How does a small protein hold a surface where oily side chains, acidic groups and bare backbone lie side by side? Covering the oily parts releases water, but every polar group buried along the way needs a new partner. That is the problem posed by our target, a bacterial protein containing a methylated-DNA-[protein]-cysteine S-methyltransferase DNA-binding domain. Our binder is a nanobody.

Here is the target: MRDRPSGLHETIYRVVRTIPSGVVATYGQVATVVGCGPRLVGYAMASLPAGSDIPWQRVINSQGRISVRSDGMPDSRQRRLLVGEGVVFDARGKVDLNQFGWDGPDWALVHEAGLNPLPDTGQV

And here is the starting nanobody: QLQLVESGGGLVQAGGSLRLSCTASGSYRTMGWFRQGPGKEREFVAYIRRNSGSTYYADSVKGRFTISRDNAKNTLYLQMNSLKSEDTAVYYCAARDFENGYLFVWGKGTRVTVSS

Every structure here is computed, and every change in binding reflects how a structure prediction model rates that variant's interface, with nothing measured. Residues are numbered sequentially along each chain, rather than by an antibody scheme.

At the start, the binder's Thr30, Phe34, Phe44, Tyr47, Ala94, Arg96 and Phe104 gather around the target's Trp107. Its Arg29 and Arg49 form salt bridges with target Asp103, while its Phe98 and Tyr102 reach target Gln29. This design is our first running best, and each candidate is built on the running best and compared with it.

We begin with threonine in place of Phe104, in the binder's third variable loop, which is predicted to weaken binding greatly. The phenylalanine rests against target Trp107, and with threonine the model cannot place the nanobody reliably. A small polar side chain probably cannot supply the broad nonpolar surface of a ring.

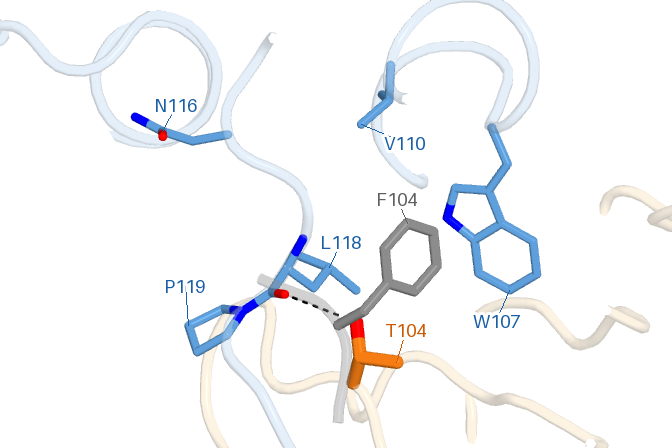
Threonine (orange) in place of binder Phe104 (gray), with target Trp107, Val110, Asn116, Leu118 and Pro119 in blue. The close-ups each come from a single predicted structure, whose polar contacts are dashed; the discussion ignores those that don't recur across predictions.

Phenylalanine in place of the binder's Gly32 is disfavored by the calculation. The glycine only grazes target Trp107, and the candidate has no dependable docked structure. Glycine may be leaving room that the target's indole ring needs, so a sparse contact need not mean a cavity to fill.

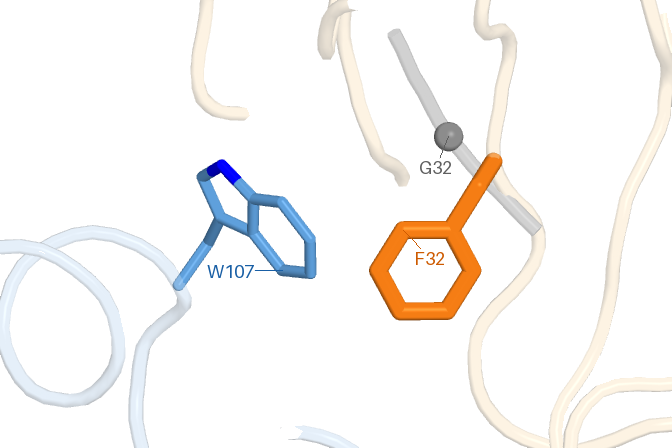
Phenylalanine in place of binder Gly32, beside target Trp107.

With tryptophan in place of the binder's Tyr47, the predicted effect is strongly negative. Tyrosine lies against target Trp107, whereas the new complex is too uncertain to read. Both residues are aromatic, which suggests that ring size or the tyrosine hydroxyl matters here.

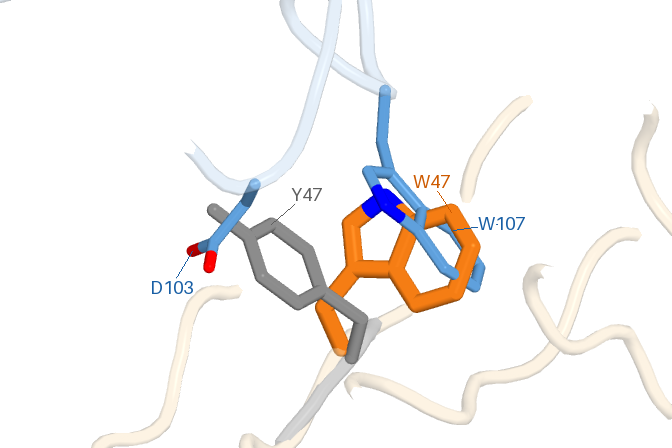
Tryptophan in place of binder Tyr47, overlaid on the earlier pose near target Asp103 and Trp107.

The next candidate combines methionine in place of Gly32 with aspartate in place of Leu103, and is far less likely to bind, by the model. The original residues only brush target Trp107 and Asn116, respectively, and no trustworthy pose follows the change. Crowding at 32 would fit the phenylalanine result, but the new charge could also be responsible.

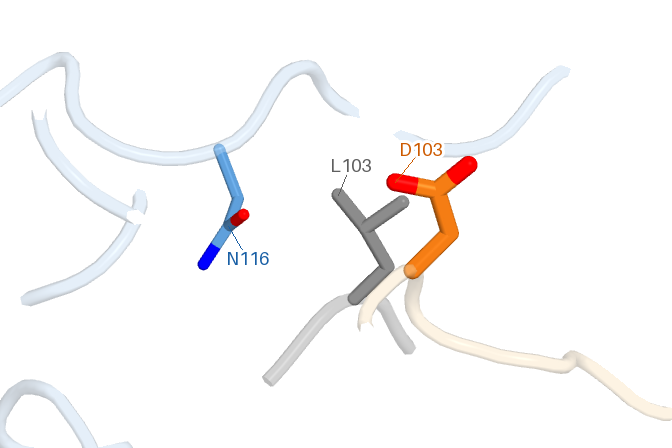
Aspartate in place of binder Leu103, overlaid on the earlier pose beside target Asn116.

Asparagine in place of the binder's Arg29, together with tryptophan in place of Phe104, is predicted to impair binding severely. Arg29 pairs with target Asp103 and hydrogen-bonds to the target backbone at Asn98 and Gly101, while Phe104 meets target Trp107. The candidate's placement is uncertain. Asparagine lacks arginine's reach and charge, and tryptophan may be too bulky, but we cannot separate those effects.

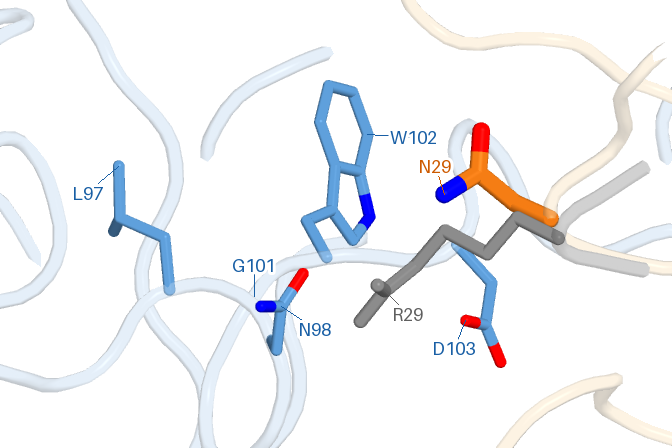
Asparagine in place of binder Arg29, superimposed on the earlier pose near target Asn98, Gly101 and Asp103.

Isoleucine in place of Arg96, at the base of the binder's third loop, is predicted to strengthen binding greatly. Arginine touches target Pro105 and Trp107 and hydrogen-bonds to the proline's backbone. Isoleucine gives up that bond but keeps the tryptophan contact, and a compact hydrocarbon plausibly suits the indole better than a long, charged chain.

The whole pose also shifts. Binder Thr30 trades packing against target Asp103 for a hydrogen bond to its backbone, and binder Phe98 gains target Thr32 and Trp102, while binder Tyr102 loses some of its contacts. The benefit may therefore be spread across the interface. This candidate becomes the running best.

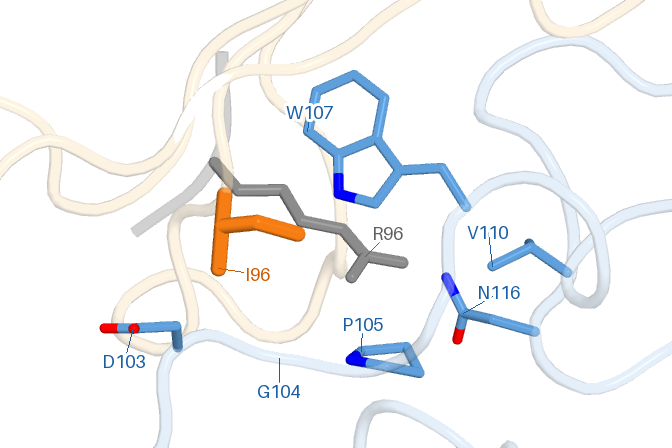
Isoleucine in place of binder Arg96, with target Pro105, Trp107 and Val110 among its neighbors.

Now take arginine in place of the binder's Phe98, which the calculation strongly disfavors. The phenyl ring covers a patch made of target Gln29, Thr32, Trp102 and Gly104, and with arginine the model finds no convincing arrangement. That uncharged patch seems to offer little compensation for burying a charge.

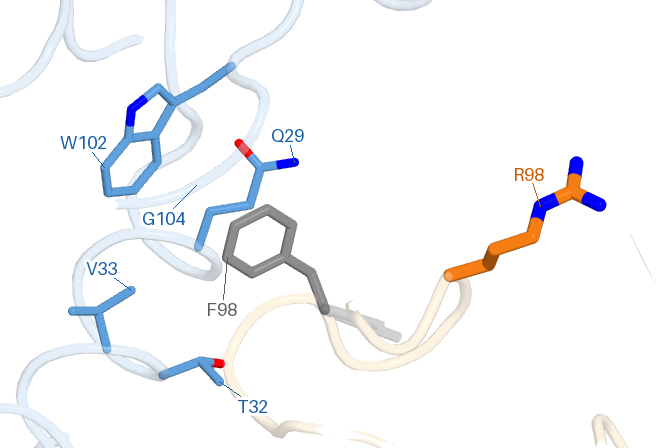
Arginine in place of binder Phe98, overlaid on the earlier pose with target Gln29, Thr32, Val33, Trp102 and Gly104.

In the binder's first loop, serine in place of Thr30 and isoleucine in place of Met31 are together predicted to improve binding. Serine keeps threonine's hydrogen bond to the backbone of target Asp103 and its contact with target Trp107, and adds a hydrogen bond to that tryptophan. Residue 31 hardly reaches the tryptophan in either form. Nearby, binder Arg29 moves a backbone hydrogen bond from target Asn98 to Leu97, and binder Arg49 loses its salt bridge to target Asp103. The serine's new bond is an attractive explanation, although neither substitution is tested alone. Both join Ile96 in the running best.

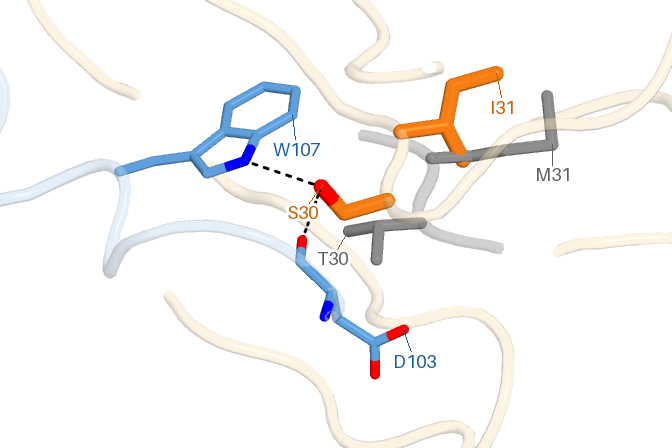
Serine in place of binder Thr30 and isoleucine in place of Met31, with target Asp103 and Trp107.

For aspartate in place of the binder's Ser30, the predicted effect is negative. A backbone hydrogen bond to target Asp103 is present, but the bond to target Trp107 goes, and the new carboxylate sits close to that of Asp103. Binder Arg50 and Asn51 gain polar contacts with that target aspartate, while binder Arg42 and Tyr47 lose bonds to target Glu112 and Asp106, respectively. Repulsion and lost bonds apparently outweigh the gains.

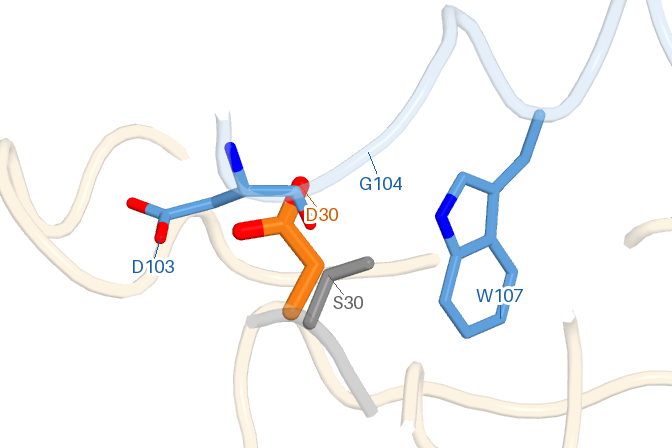
Aspartate in place of binder Ser30, near target Asp103, Gly104 and Trp107.

A candidate with tyrosine in place of Ile31 and asparagine in place of Arg49 is much less likely to bind, by the model. Residue 31 still only skims target Trp107. Asparagine stays against target Asp103 but lacks arginine's hydrogen bond to the backbone of target Gly104. Binder Ser30 also loses its bond to target Asp103, and binder Phe34 leaves target Leu115, so one or both substitutions seem to disturb the wider fit.

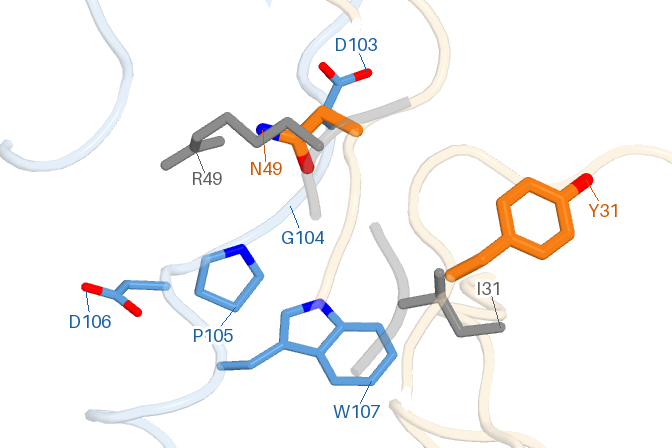
Asparagine in place of binder Arg49 and tyrosine in place of Ile31, along target Asp103 through Trp107.

Methionine in place of the binder's Arg29, with histidine in place of Phe98, is predicted to weaken binding sharply. In the running best, Arg29 bonds to the backbone of target Leu97 and lies along target Gly101 and Asp103, and Phe98 covers its patch, which now includes target Val33. No reliable complex emerges. Methionine cannot donate that hydrogen bond, and histidine is smaller and more polar than phenylalanine, so either could contribute.

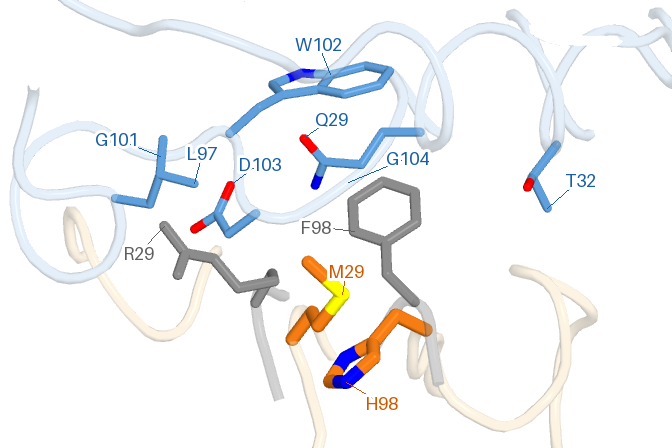
Methionine in place of binder Arg29 and histidine in place of Phe98, with target Gln29, Thr32, Leu97, Trp102 and Asp103.

Pair aspartate in place of the binder's Ser30 with histidine in place of Arg49, and the calculation heavily disfavors the result. Serine and arginine both bond to the target backbone, at Asp103 and Gly104, and without them the docking is unresolved. Aspartate alone costs less, which suggests that histidine adds a penalty, perhaps by removing reach and positive charge beside an acidic loop.

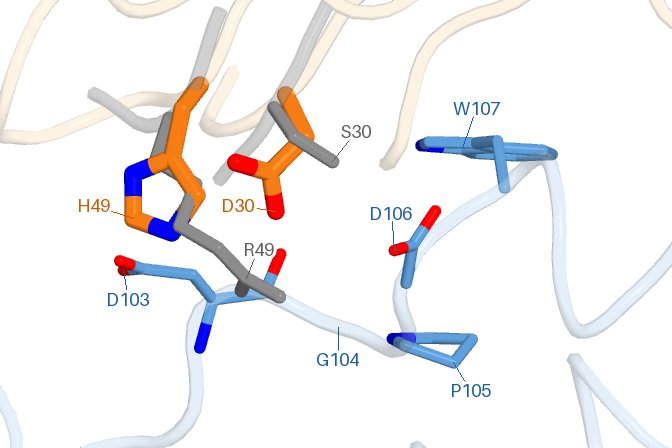
Aspartate in place of binder Ser30 and histidine in place of Arg49, along target Asp103 through Trp107.

Back in the binder's third loop, serine in place of Gly101 and isoleucine in place of Leu103 have a large negative predicted effect. The glycine lightly touches target Thr32, and the leucine now nestles against target Pro105 and Val110. The candidate gives no interpretable contacts. The loop may need glycine's backbone freedom, leucine's particular shape, or both.

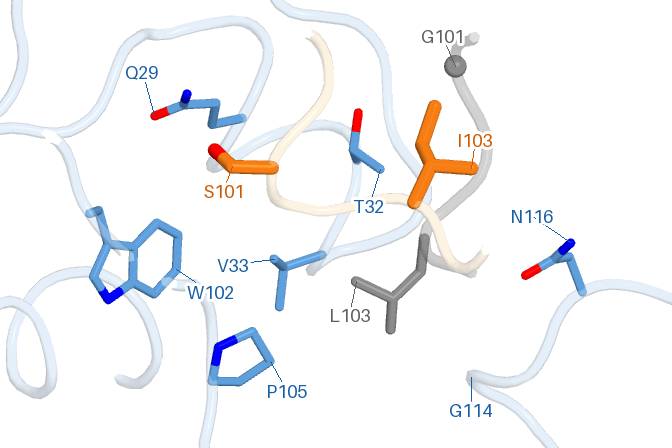
Isoleucine in place of binder Leu103 and serine in place of Gly101, overlaid on the earlier pose near target Thr32, Pro105 and Asn116.

Phenylalanine in place of the binder's Gly32, this time with histidine in place of Phe98, is predicted to impair binding greatly. Glycine sits at the edge of target Trp107 and Phe98 spans the patch around target Trp102, but the model cannot settle where this candidate sits. Crowding at one site and poorer packing at the other would fit the earlier results.

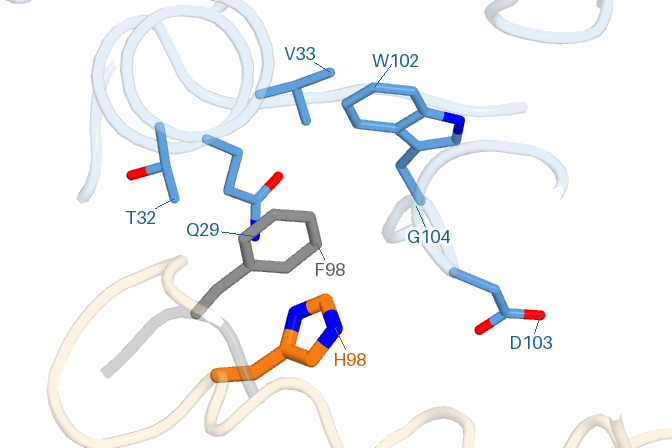
Histidine in place of binder Phe98, superimposed on the earlier pose with target Gln29, Thr32, Val33 and Trp102.

Serine in place of Asn51, in the binder's second loop, leaves predicted binding essentially unchanged. Asparagine makes only glancing contact with target Asn98, Gln99, Gly101 and Asp103, whereas serine hydrogen-bonds to that aspartate through both backbone and side chain. Bonds at the rim may do little more than replace bonds to water. The running best keeps Asn51.

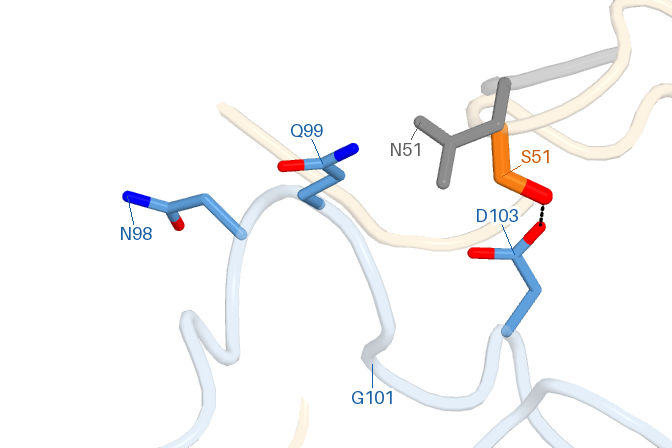
Serine in place of binder Asn51, near target Asn98, Gln99, Gly101 and Asp103.

With alanine in place of Ser30 and glycine in place of Tyr47, the nanobody is far less likely to bind, by the model. Alanine still touches target Trp107 but loses serine's hydrogen bonds. Glycine keeps neither tyrosine's packing against that tryptophan nor its hydrogen bond to target Asp106. The pose shifts, and binder Phe34 parts from target Leu115. Either substitution could account for much of the loss.

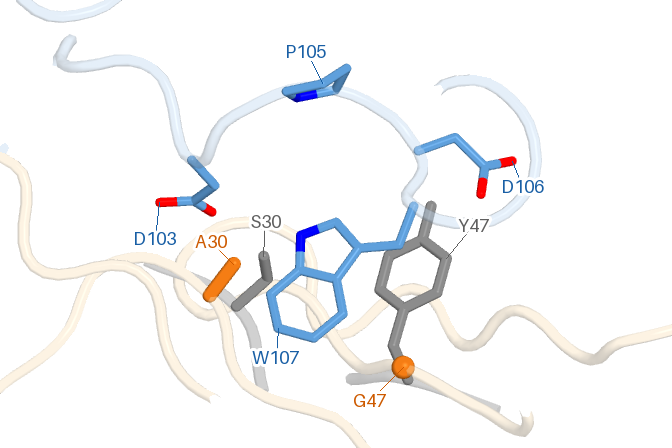
Alanine in place of binder Ser30 and glycine in place of Tyr47, with target Asp103, Pro105, Asp106 and Trp107.

Serine in place of the binder's Phe98, alongside aspartate in place of Gly101, is strongly disfavored by the calculation. The ring that covers the patch around target Trp102 is gone, a charge replaces the glycine beside target Thr32, and no credible pose remains. Lost packing and a strained loop are both plausible causes.

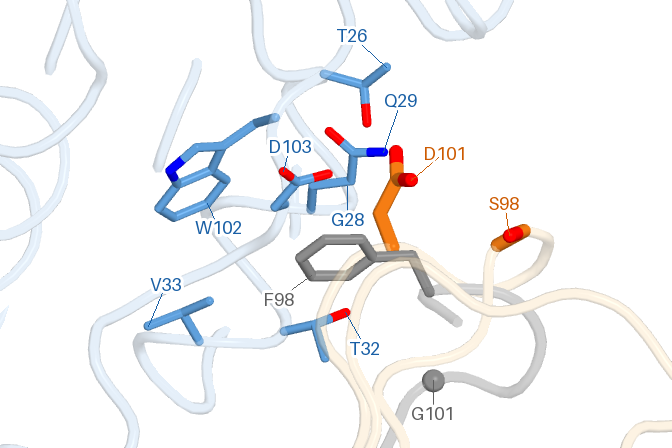
Serine in place of binder Phe98 and aspartate in place of Gly101, overlaid on the earlier pose near target Gln29, Thr32, Val33 and Trp102.

The best design of the series therefore carries isoleucine in place of Arg96, serine in place of Thr30 and isoleucine in place of Met31. It is predicted to bind much more strongly than the start, and its interface is modelled with confidence.

Here is its sequence: QLQLVESGGGLVQAGGSLRLSCTASGSYRSIGWFRQGPGKEREFVAYIRRNSGSTYYADSVKGRFTISRDNAKNTLYLQMNSLKSEDTAVYYCAAIDFENGYLFVWGKGTRVTVSS

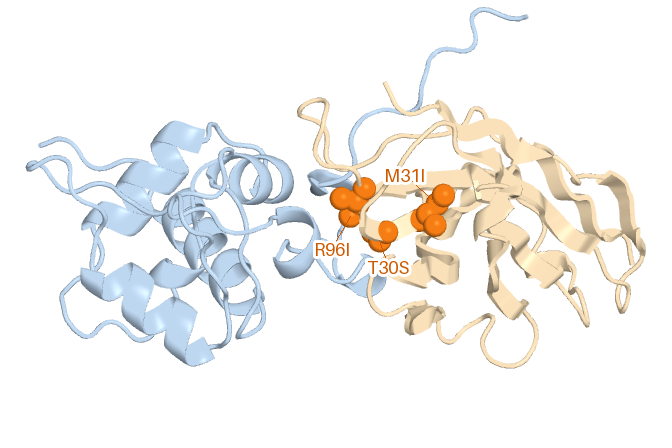
The whole final complex, with the target pale blue, the binder pale orange and the side chains that differ from the start as orange spheres.

So what does this target want? The predictions favor a fitted, largely nonpolar enclosure for its Trp107, built from the binder's Phe34, Phe44, Tyr47, Ala94, Ile96 and Phe104, with isoleucine at 96 the clearest single gain. Along the target's loop around Asp103, they favor a small hydroxyl at binder position 30, tested together with isoleucine at 31, and long hydrogen-bond donors, the arginines at 29 and 49. They also favor a phenyl ring at binder position 98 over the patch around target Trp102. Binder Leu103 covers target Pro105 and Val110, while binder Arg42 and Trp106 extend the interface toward target Glu112 and Leu118, although these last two are never varied.

The predictions argue against bulk at binder position 32, an acid at 30, arginine at 96 or 98, and the replacements tried for the rings at 47 and 104. Changes at binder positions 29, 49, 101 and 103 also look risky, though that evidence comes only from paired substitutions. Throughout, the model favors side chains that fit their surroundings in shape and charge, and an added hydrogen bond alone does not assure a gain.